Designing a minibinder against prophage ps3 protein 01

This site poses a problem of mixed chemistry. On a largely helical surface, aromatic and aliphatic side chains lie among charged groups and amides, so a binder must cover the greasy parts without stranding polar atoms away from water. The target is prophage ps3 protein 01 from Lactobacillus, possibly just one domain of it, and the binder has 93 residues. All structures and binding effects described here come from computation, with nothing measured.

Target sequence: MISEEKIVNWLAVKSDVNVKMFPERDELTQLRLQKLLYFIQGTYLSLYDEKLFDDEIVHADYGPLAVKAHAKYEGKRKLNSLINWEQALKDFSELNNIPKVSLVLNSVFNKYADVSTSKLVDVTHHQKPWNSVKSGEEISPKVLKEFFDSIVVQANA

Starting binder sequence: DDDDDDELYELLREFIELLLSGDSKEDREELRKVYQRLLKHFRSSKSGRELFEIFKEVFEKYLGFELDDEWFAHFSSPEDFLDFFFVLFNKAR

Modelled complex:
């Protein structure tokens, strides 16, 4: 497993470039972070049958929510001012040197890079994992894997 | 081919120049165009190793520090390499 903070730092680096190079795209907010963490965890569970990071994902009003990440950033909408950019660049390099991790992070980020945060919330509201449990209840790794198996393509090379 | 390598070299040189220049509105707009053209090159390329060799040549020449094979091991894709340096020059320095 990988430290969730390193994953957040990786996303912060990619997101900073994303909005600077494509100004119409959404910045990394806590809400956007939560949607990306859900997609990252589910995709990694599907591809490798294990969690990428140690957090619990629950049903919340605005979609799946990673509990530890939410607690860390509670009350903070914008994350850029909270990032130690020197450390984030170290974490970015470290994770990019791990092929399984780099593949999932880049695949998920690139798939959703131009999708608005409100659209991501709407997407998650129509997916089975969020709809399979009541408010506040955990969306288990098994449920995540089963759903993401249905949308992650293990295509021939 | 040699024409694609020449264009890639020129785009990388422009990227570095724009990273090091002032942050005028015109410079930022040009940087976006150069970055987007670089992404098209990376996604059409068949070989990441060839791309990193051109990166090494350009970045060492214009930034004045050495990139060895361990540096290539830190980046699984050329776009991550560009993103690293963009953030380095704009956030961490």
């Amino acid at each position: 497993m990988i430290s969730e903070e390193k994953i957040v730092n990786w996303l912060a680096v990619k997101s900073d470039v994303n909005v600077k190079m494509f100004p119409e795209r959404d910045e990394l907010t806590q809400l956007r972070l939560q949607k990306l963490l859900y997609f990252i965890q589910g995709t990694y569970l599907s591809l490798y049958d294990e969690k990428l990071f140690d957090d619990e994902i629950v049903h919340a009003d605005y979609g799946p929510l990673a509990v530890k990440a939410h607690a860390k950033y509670e009350g903070k909408r914008k994350l850029n001012s909270l990032i130690n950019w020197e450390q984030a660049l170290k974490d970015f390099s470290e994770l990019n040197n791990i092929p399984k991790v780099s593949l999932v992070l880049n695949s998920v980020f690139n798939k959703y890079a131009d999708v608005s945060t409100s659209k991501l919330v709407d997407v998650t509201h129509h997916q089975k994992p969020w709809n399979s449990v009541k408010s506040g209840e955990e969306i288990s790794p098994k449920v995540l894997k089963e759903f993401f198996d249905s949308i992650v393509v293990q295509a021939n090379a | 081919d040699d024409d694609d390598d020449d264009e890639l070299y020129e785009l990388l040189r422009e990227f570095i120049e724009l990273l090091l220049s002032g942050d005028s509105k015109e410079d930022r707009e040009e940087l976006r165009k150069v970055y987007q053209r670089l992404l098209k090159h990376f996604r059409s390329s068949k070989s990441g190793r060839e791309l990193f060799e051109i990166f090494k040549e350009v970045f060492e020449k214009y930034l004045g520090f050495e990139l060895d094979d361990e540096w290539f091991a830190h980046f699984s894709s050329p776009e991550d390499f560009l993103d690293f340096f963009f953030v380095l020059f704009n956030k961490a320095r």

Each candidate adds mutations to the working design, the best binder so far, and is compared with it.

1. Candidate p.Gln36Ile + p.His74Ser + p.Phe86Asp + p.Lys91Leu alters helix 2, a loop and helix 4. Gln36 hydrogen-bonds to the backbone of target Met21, and His74 touches target Ser93. Phe86 lies against the target's Val17, Lys20 and Met21, while Lys91 pairs with its Asp16. The candidate is predicted to bind far worse and is dropped. No reliable pose emerges. A carboxylate on a greasy patch and the lost polar contacts are plausible causes, but they cannot be separated.

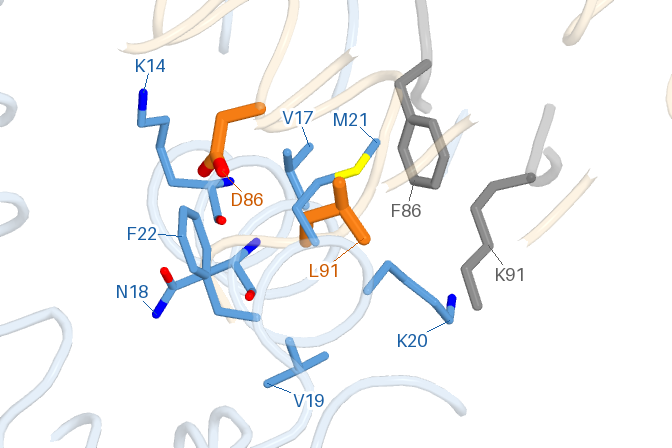
Mutations p.Phe86Asp + p.Lys91Leu, overlaid on the earlier pose near target Val17, Lys20 and Met21, with old side chains gray, new ones orange and target residues blue. Each close-up shows one of several predicted models, with close polar atoms joined by dashes; the text follows the consensus of the predictions, so the two can differ.

2. Next comes p.Ser76Gly + p.Asp80Asn + p.Phe84Leu + p.Lys91Ile. Loop residue Ser76 hydrogen-bonds to target Ser102. In helix 4, Asp80 binds target Lys14 and Asn106, Phe84 covers target Leu89 and Phe92, and Lys91 pairs with target Asp16. Predicted binding is reduced, so the starting design stays. The pose shifts: Gly76 has no steady partner, Asn80 only grazes Asn96, Leu84 keeps Phe92 alone, and Ile91 meets target Trp85 and Glu86. The new packing apparently fails to repay the lost salt bridges and hydrogen bonds.

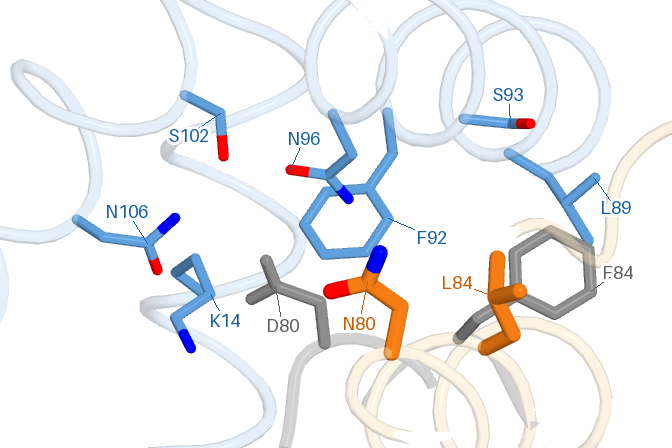
Mutations p.Asp80Asn + p.Phe84Leu beside target Lys14, Leu89, Phe92 and Asn106.

3. In p.Arg43Lys + p.Glu79Ile + p.Asp83Leu + p.Lys91Glu, Arg43 starts without a steady contact and Glu79 only brushes target Lys14 and Asn110. Asp83 and Lys91 form salt bridges with target Lys14 and Asp16, respectively. The calculation strongly disfavors this candidate, which is set aside without a dependable pose. Leu83 cannot pair with a lysine, and Glu91 would face another acid, so poor charge matching is a reasonable inference.

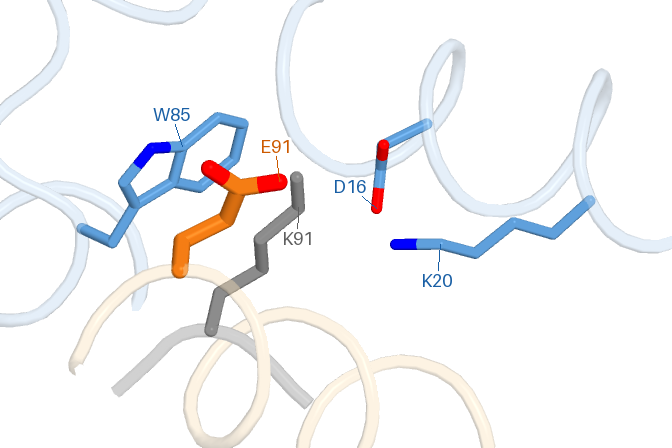
Mutation p.Lys91Glu with target Asp16, Lys20 and Trp85.

4. Candidate p.Arg32Leu + p.Arg43Ser + p.Glu79Val + p.Asp80Glu revisits peripheral positions 43 and 79. Arg32, in helix 2, hydrogen-bonds to the backbone of target Lys20, and Asp80 sits among target Lys14, Phe92, Asn96 and Asn106. These mutations are predicted to diminish binding greatly and are not kept. The complex is too uncertain to show contacts. Leucine cannot supply arginine's side-chain hydrogen bond, and glutamate may be too long for position 80, although neither is tested alone.

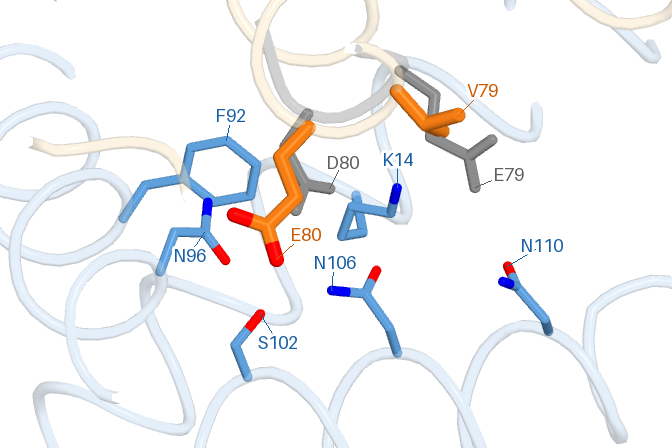
Mutations p.Asp80Glu + p.Glu79Val, overlaid on the earlier pose near target Lys14, Asn96, Asn106 and Asn110.

5. The pair p.Phe86Met + p.Val87Ala changes neighbors in helix 4. Phe86 covers target Val17, Lys20 and Met21, and Val87 nestles against target Val13, Trp85 and Leu89. The pair is predicted to be very harmful and is discarded. No trustworthy pose remains. Both replacements are nonpolar, suggesting that this surface needs shape and volume as well as hydrophobicity.

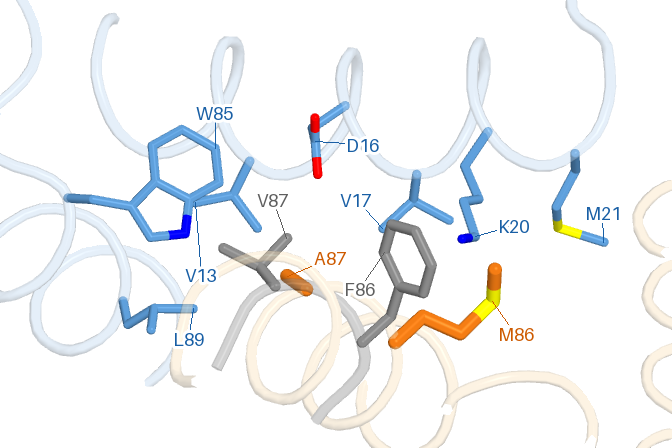
Mutations p.Phe86Met + p.Val87Ala among target Val13, Val17, Met21, Trp85 and Leu89.

6. Both mutations of p.Trp71Leu + p.Ser76Val fall in the loop before helix 4. Trp71 has no steady target contact, and Ser76 hydrogen-bonds to target Ser102. This candidate is predicted to bind better and becomes the working design. Val76 now rests on target Pro99, while Leu71 and His74 make backbone hydrogen bonds with target Asn97, and Phe75 reaches target Asn96. Valine suits proline's nonpolar ring, and the whole loop seems to settle against the target, so the credit stays with the pair.

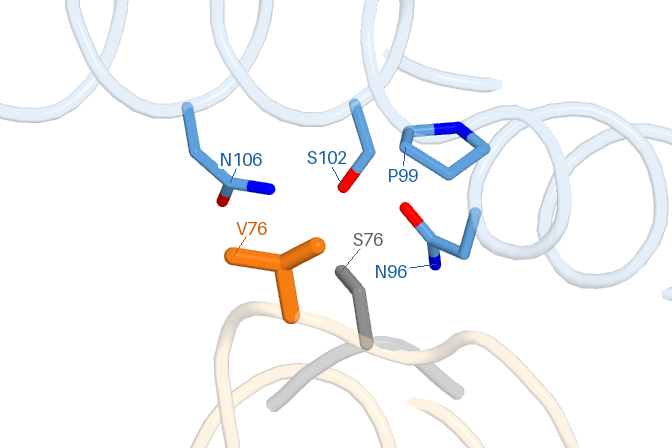
Mutation p.Ser76Val near target Pro99 and Ser102.

7. Now consider p.Leu31Asn + p.Tyr35Glu + p.Phe75Met + p.Ser77Glu. In helix 2, Leu31 and Tyr35 enclose target Met21, with Tyr35 also touching target Val17. In the loop, Phe75 lies on target Ser93, Asn96 and Asn97, and Ser77 skims target Asn106. Predicted binding is sharply reduced, and the working design stands. The model finds no convincing placement, perhaps because polar groups around methionine would shed water with little in return.

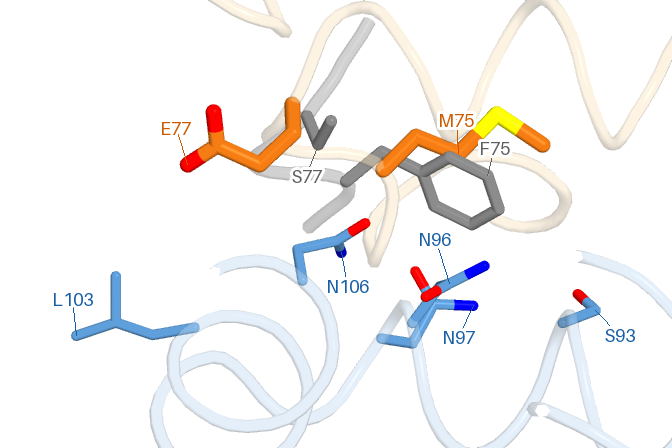
Mutations p.Phe75Met + p.Ser77Glu, overlaid on the earlier pose near target Ser93, Asn96, Asn97 and Asn106.

8. Candidate p.Leu31His + p.Tyr35Glu + p.Phe84Lys + p.Val87Ala spans both contact helices. Leu31 and Tyr35 cover target Met21, while Phe84 and Val87 share target Leu89. It is heavily disfavored by the calculation and goes no further. Its pose is unresolved. Each replacement is more polar or smaller, which probably weakens both hydrophobic patches at once.

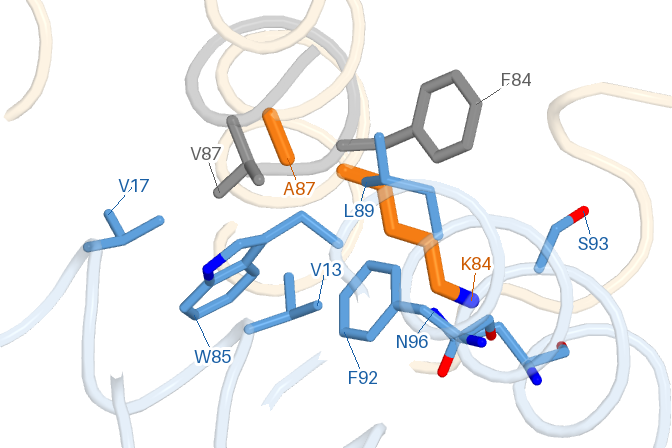
Mutations p.Val87Ala + p.Phe84Lys, overlaid on the earlier pose near target Val13, Trp85, Leu89 and Phe92.

9. With p.His74Leu + p.Phe75Ile + p.Phe84Gln + p.Leu88Pro, the loop and helix 4 change together. His74 touches target Asn97 and Pro99, Phe75 lies over target Ser93, Asn96 and Asn97, and Phe84 and Leu88 meet target Leu89. The set is predicted to bind much worse and is abandoned. There is no credible pose to inspect. Proline lacks the backbone NH a helix needs and may distort helix 4, though the lost rings could matter as much.

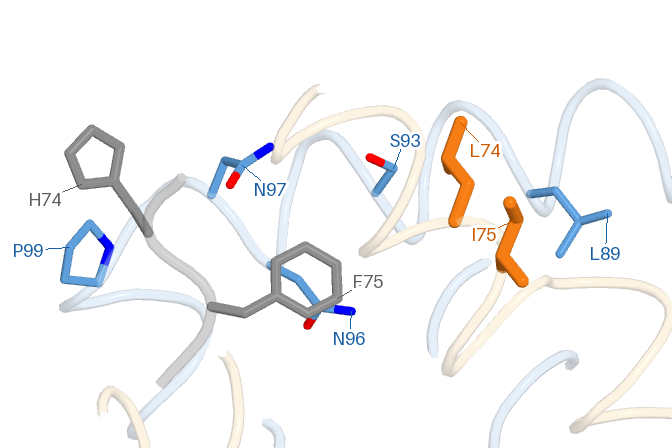
Mutations p.His74Leu + p.Phe75Ile, overlaid on the earlier pose near target Ser93, Asn97 and Pro99.

10. Candidate p.Phe72Leu + p.Ser77Thr changes loop residues that only graze target Asn97 and Asn106, respectively. It is predicted to diminish binding and is not retained. Thr77 still brushes Asn106, but Leu72 has no steady contact. Nearby, His74 loses its backbone hydrogen bond to Asn97, Phe75 leaves that residue, and Val76 leaves target Pro99. Residues with little direct contact may thus hold the loop in shape.

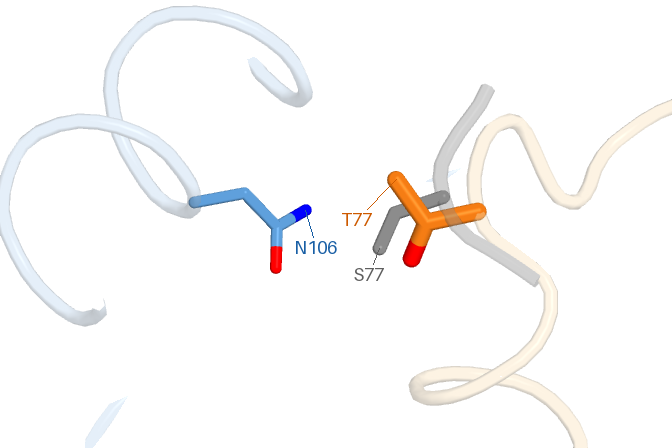
Mutation p.Ser77Thr beside target Asn106.

11. The pair p.Phe86His + p.Val87Met returns to helix 4, where Phe86 covers target Val17, Lys20 and Met21, and Val87 fits against target Val13, Trp85 and Leu89. Predicted binding falls steeply, so neither mutation is adopted. The pose cannot be established. Histidine is more polar than phenylalanine and methionine longer than valine; taken with candidate 5, this suggests a close fit at one or both positions.

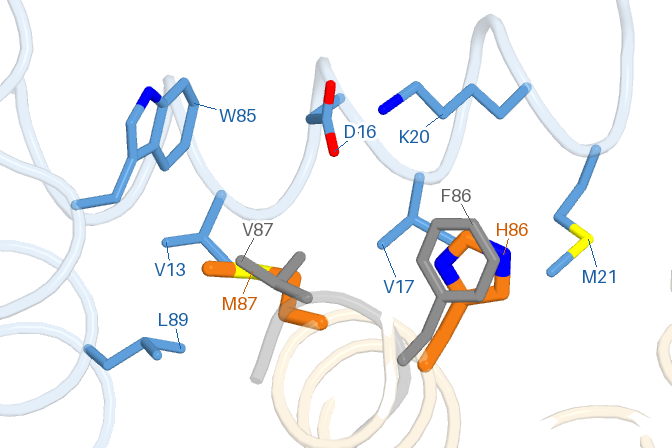
Mutations p.Val87Met + p.Phe86His, overlaid on the earlier pose near target Val13, Val17, Met21 and Trp85.

12. Candidate p.Arg32Phe + p.Phe84Trp introduces aromatic replacements. Arg32 bonds to the backbone of target Lys20 and touches target Met21 and Pro23, while Phe84 lies on target Leu89 and Phe92. The change is predicted to be severely harmful and is dropped. No clear binding mode appears. Phe32 cannot make the hydrogen bond, and Trp84 may crowd its site; either could be responsible.

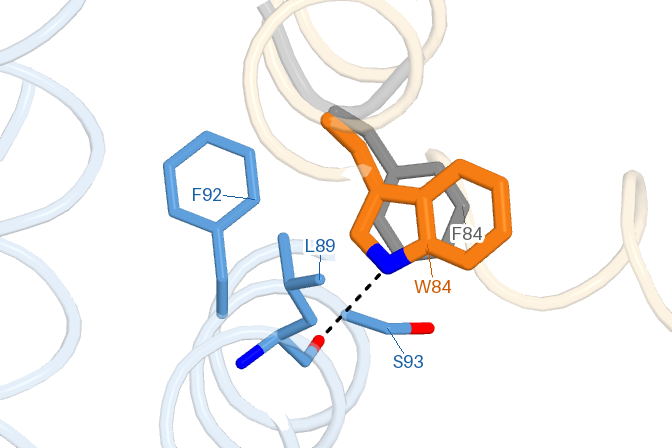
Mutation p.Phe84Trp with target Leu89, Phe92 and Ser93.

13. In p.His41Ile + p.Phe65Arg + p.Glu66Lys + p.Lys91Arg, only Lys91 has steady target contacts: it pairs with Asp16, rests on Trp85 and sits near the like-charged Lys20. The calculation favors this candidate, making it the working design. Arg91 preserves those relationships, binder Ala92 gains contact with Trp85, and the other mutated residues still lack steady partners. Arginine's flat, positive tip may suit an acid beside an indole, but the other mutations could contribute indirectly.

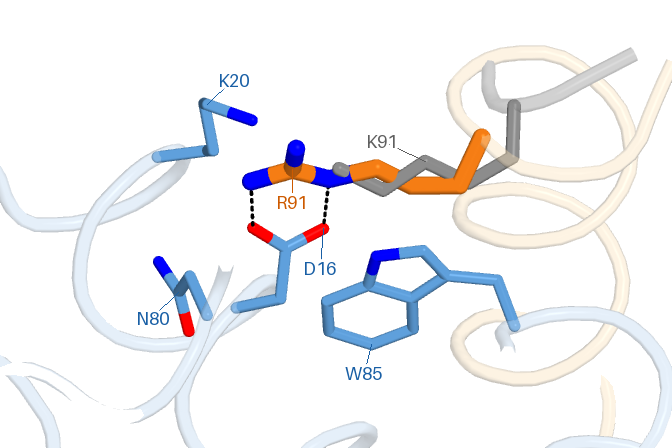
Mutation p.Lys91Arg with target Asp16, Lys20 and Trp85.

14. Candidate p.Asp6Lys + p.Asp27Asn + p.Lys61Glu + p.Ala73Lys alters helices 1, 2 and 3 at positions without steady target contacts, plus loop residue Ala73, which makes a backbone hydrogen bond with target Asn97. It is predicted to boost binding and is carried forward. Lys73 keeps that bond, His74 packs against target Pro99, and Val76 reaches target Leu103, while Ala92 leaves target Trp85. The loop may sit more snugly, but the mutated residues' own contacts do not explain the gain.

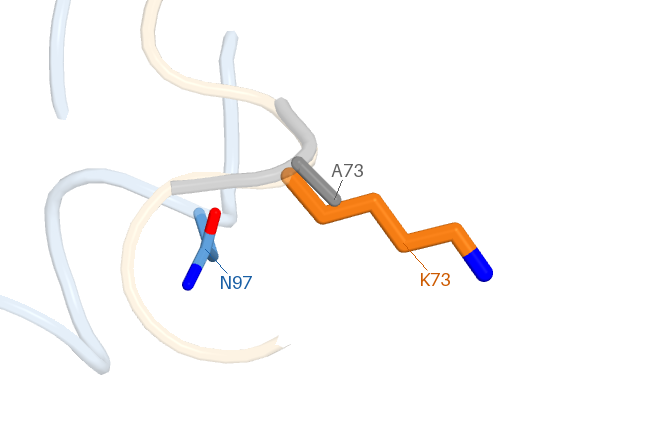
Mutation p.Ala73Lys beside target Asn97.

15. In p.Leu31Val + p.Phe55Met, Leu31 touches target Met21, whereas Phe55 in helix 3 has no steady target partner. Predicted binding is essentially unchanged, and the working design stays. Val31 still meets Met21, Met55 makes no steady contact, and Ala92 regains target Trp85. Position 31 appears to tolerate a smaller side chain that remains nonpolar.

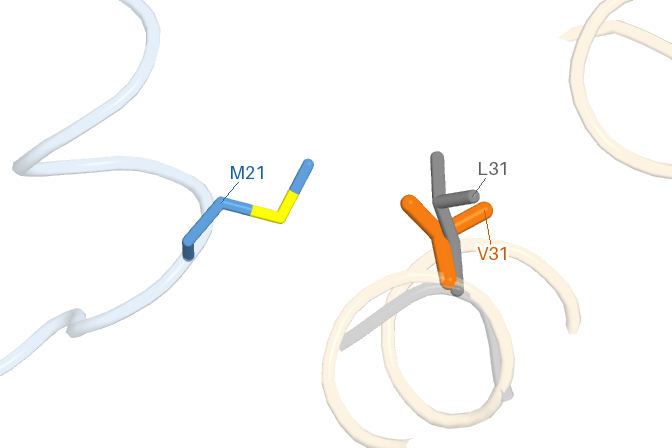
Mutation p.Leu31Val beside target Met21.

The best design overall is candidate 14, which also carries the mutations of candidates 6 and 13. It is predicted to bind far better than the starting binder, with a confidently modelled interface.

Final binder sequence: DDDDDKELYELLREFIELLLSGDSKENREELRKVYQRLLKIFRSSKSGRELFEIFKEVFEEYLGRKLDDELFKHFVSPEDFLDFFFVLFNRAR

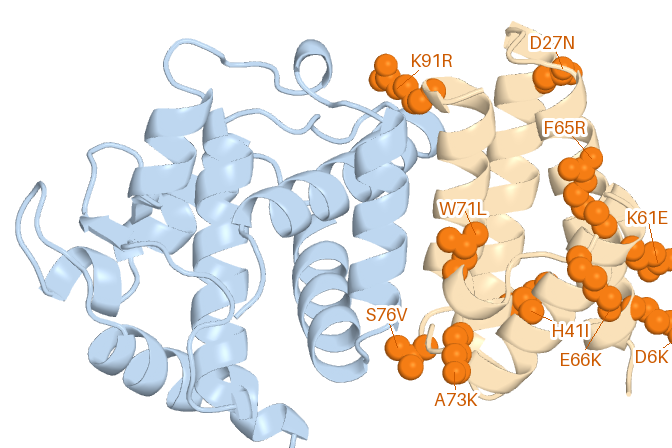
The final complex, with the target pale blue, the binder pale orange and side chains that differ from the start as orange spheres.

Because mutations come in groups, preferences at single positions remain inferences. The predictions favor close hydrophobic packing from both contact helices. In helix 2, leucine or valine at 31, Tyr35 and Leu39 cover target Met21 and Phe22. In helix 4, Phe84, Phe86, Val87 and Leu88 cover target Val13, Val17, Trp85, Leu89 and Phe92.

Around this core, the favored designs keep Asp80 and Asp83 facing target Lys14, a positive residue at 91 facing target Asp16, and Arg32 and Gln36 bonding to the target backbone. They also lay the loop along target Asn97, using backbone hydrogen bonds and the rings of His74 and Phe75, with nonpolar Val76 on target Pro99 and Leu103.

The predictions argue against polar groups in the hydrophobic patches, reshaping positions 84, 86 and 87, removing or reversing the paired charges, placing proline in helix 4, and disturbing the residues that appear to support the loop.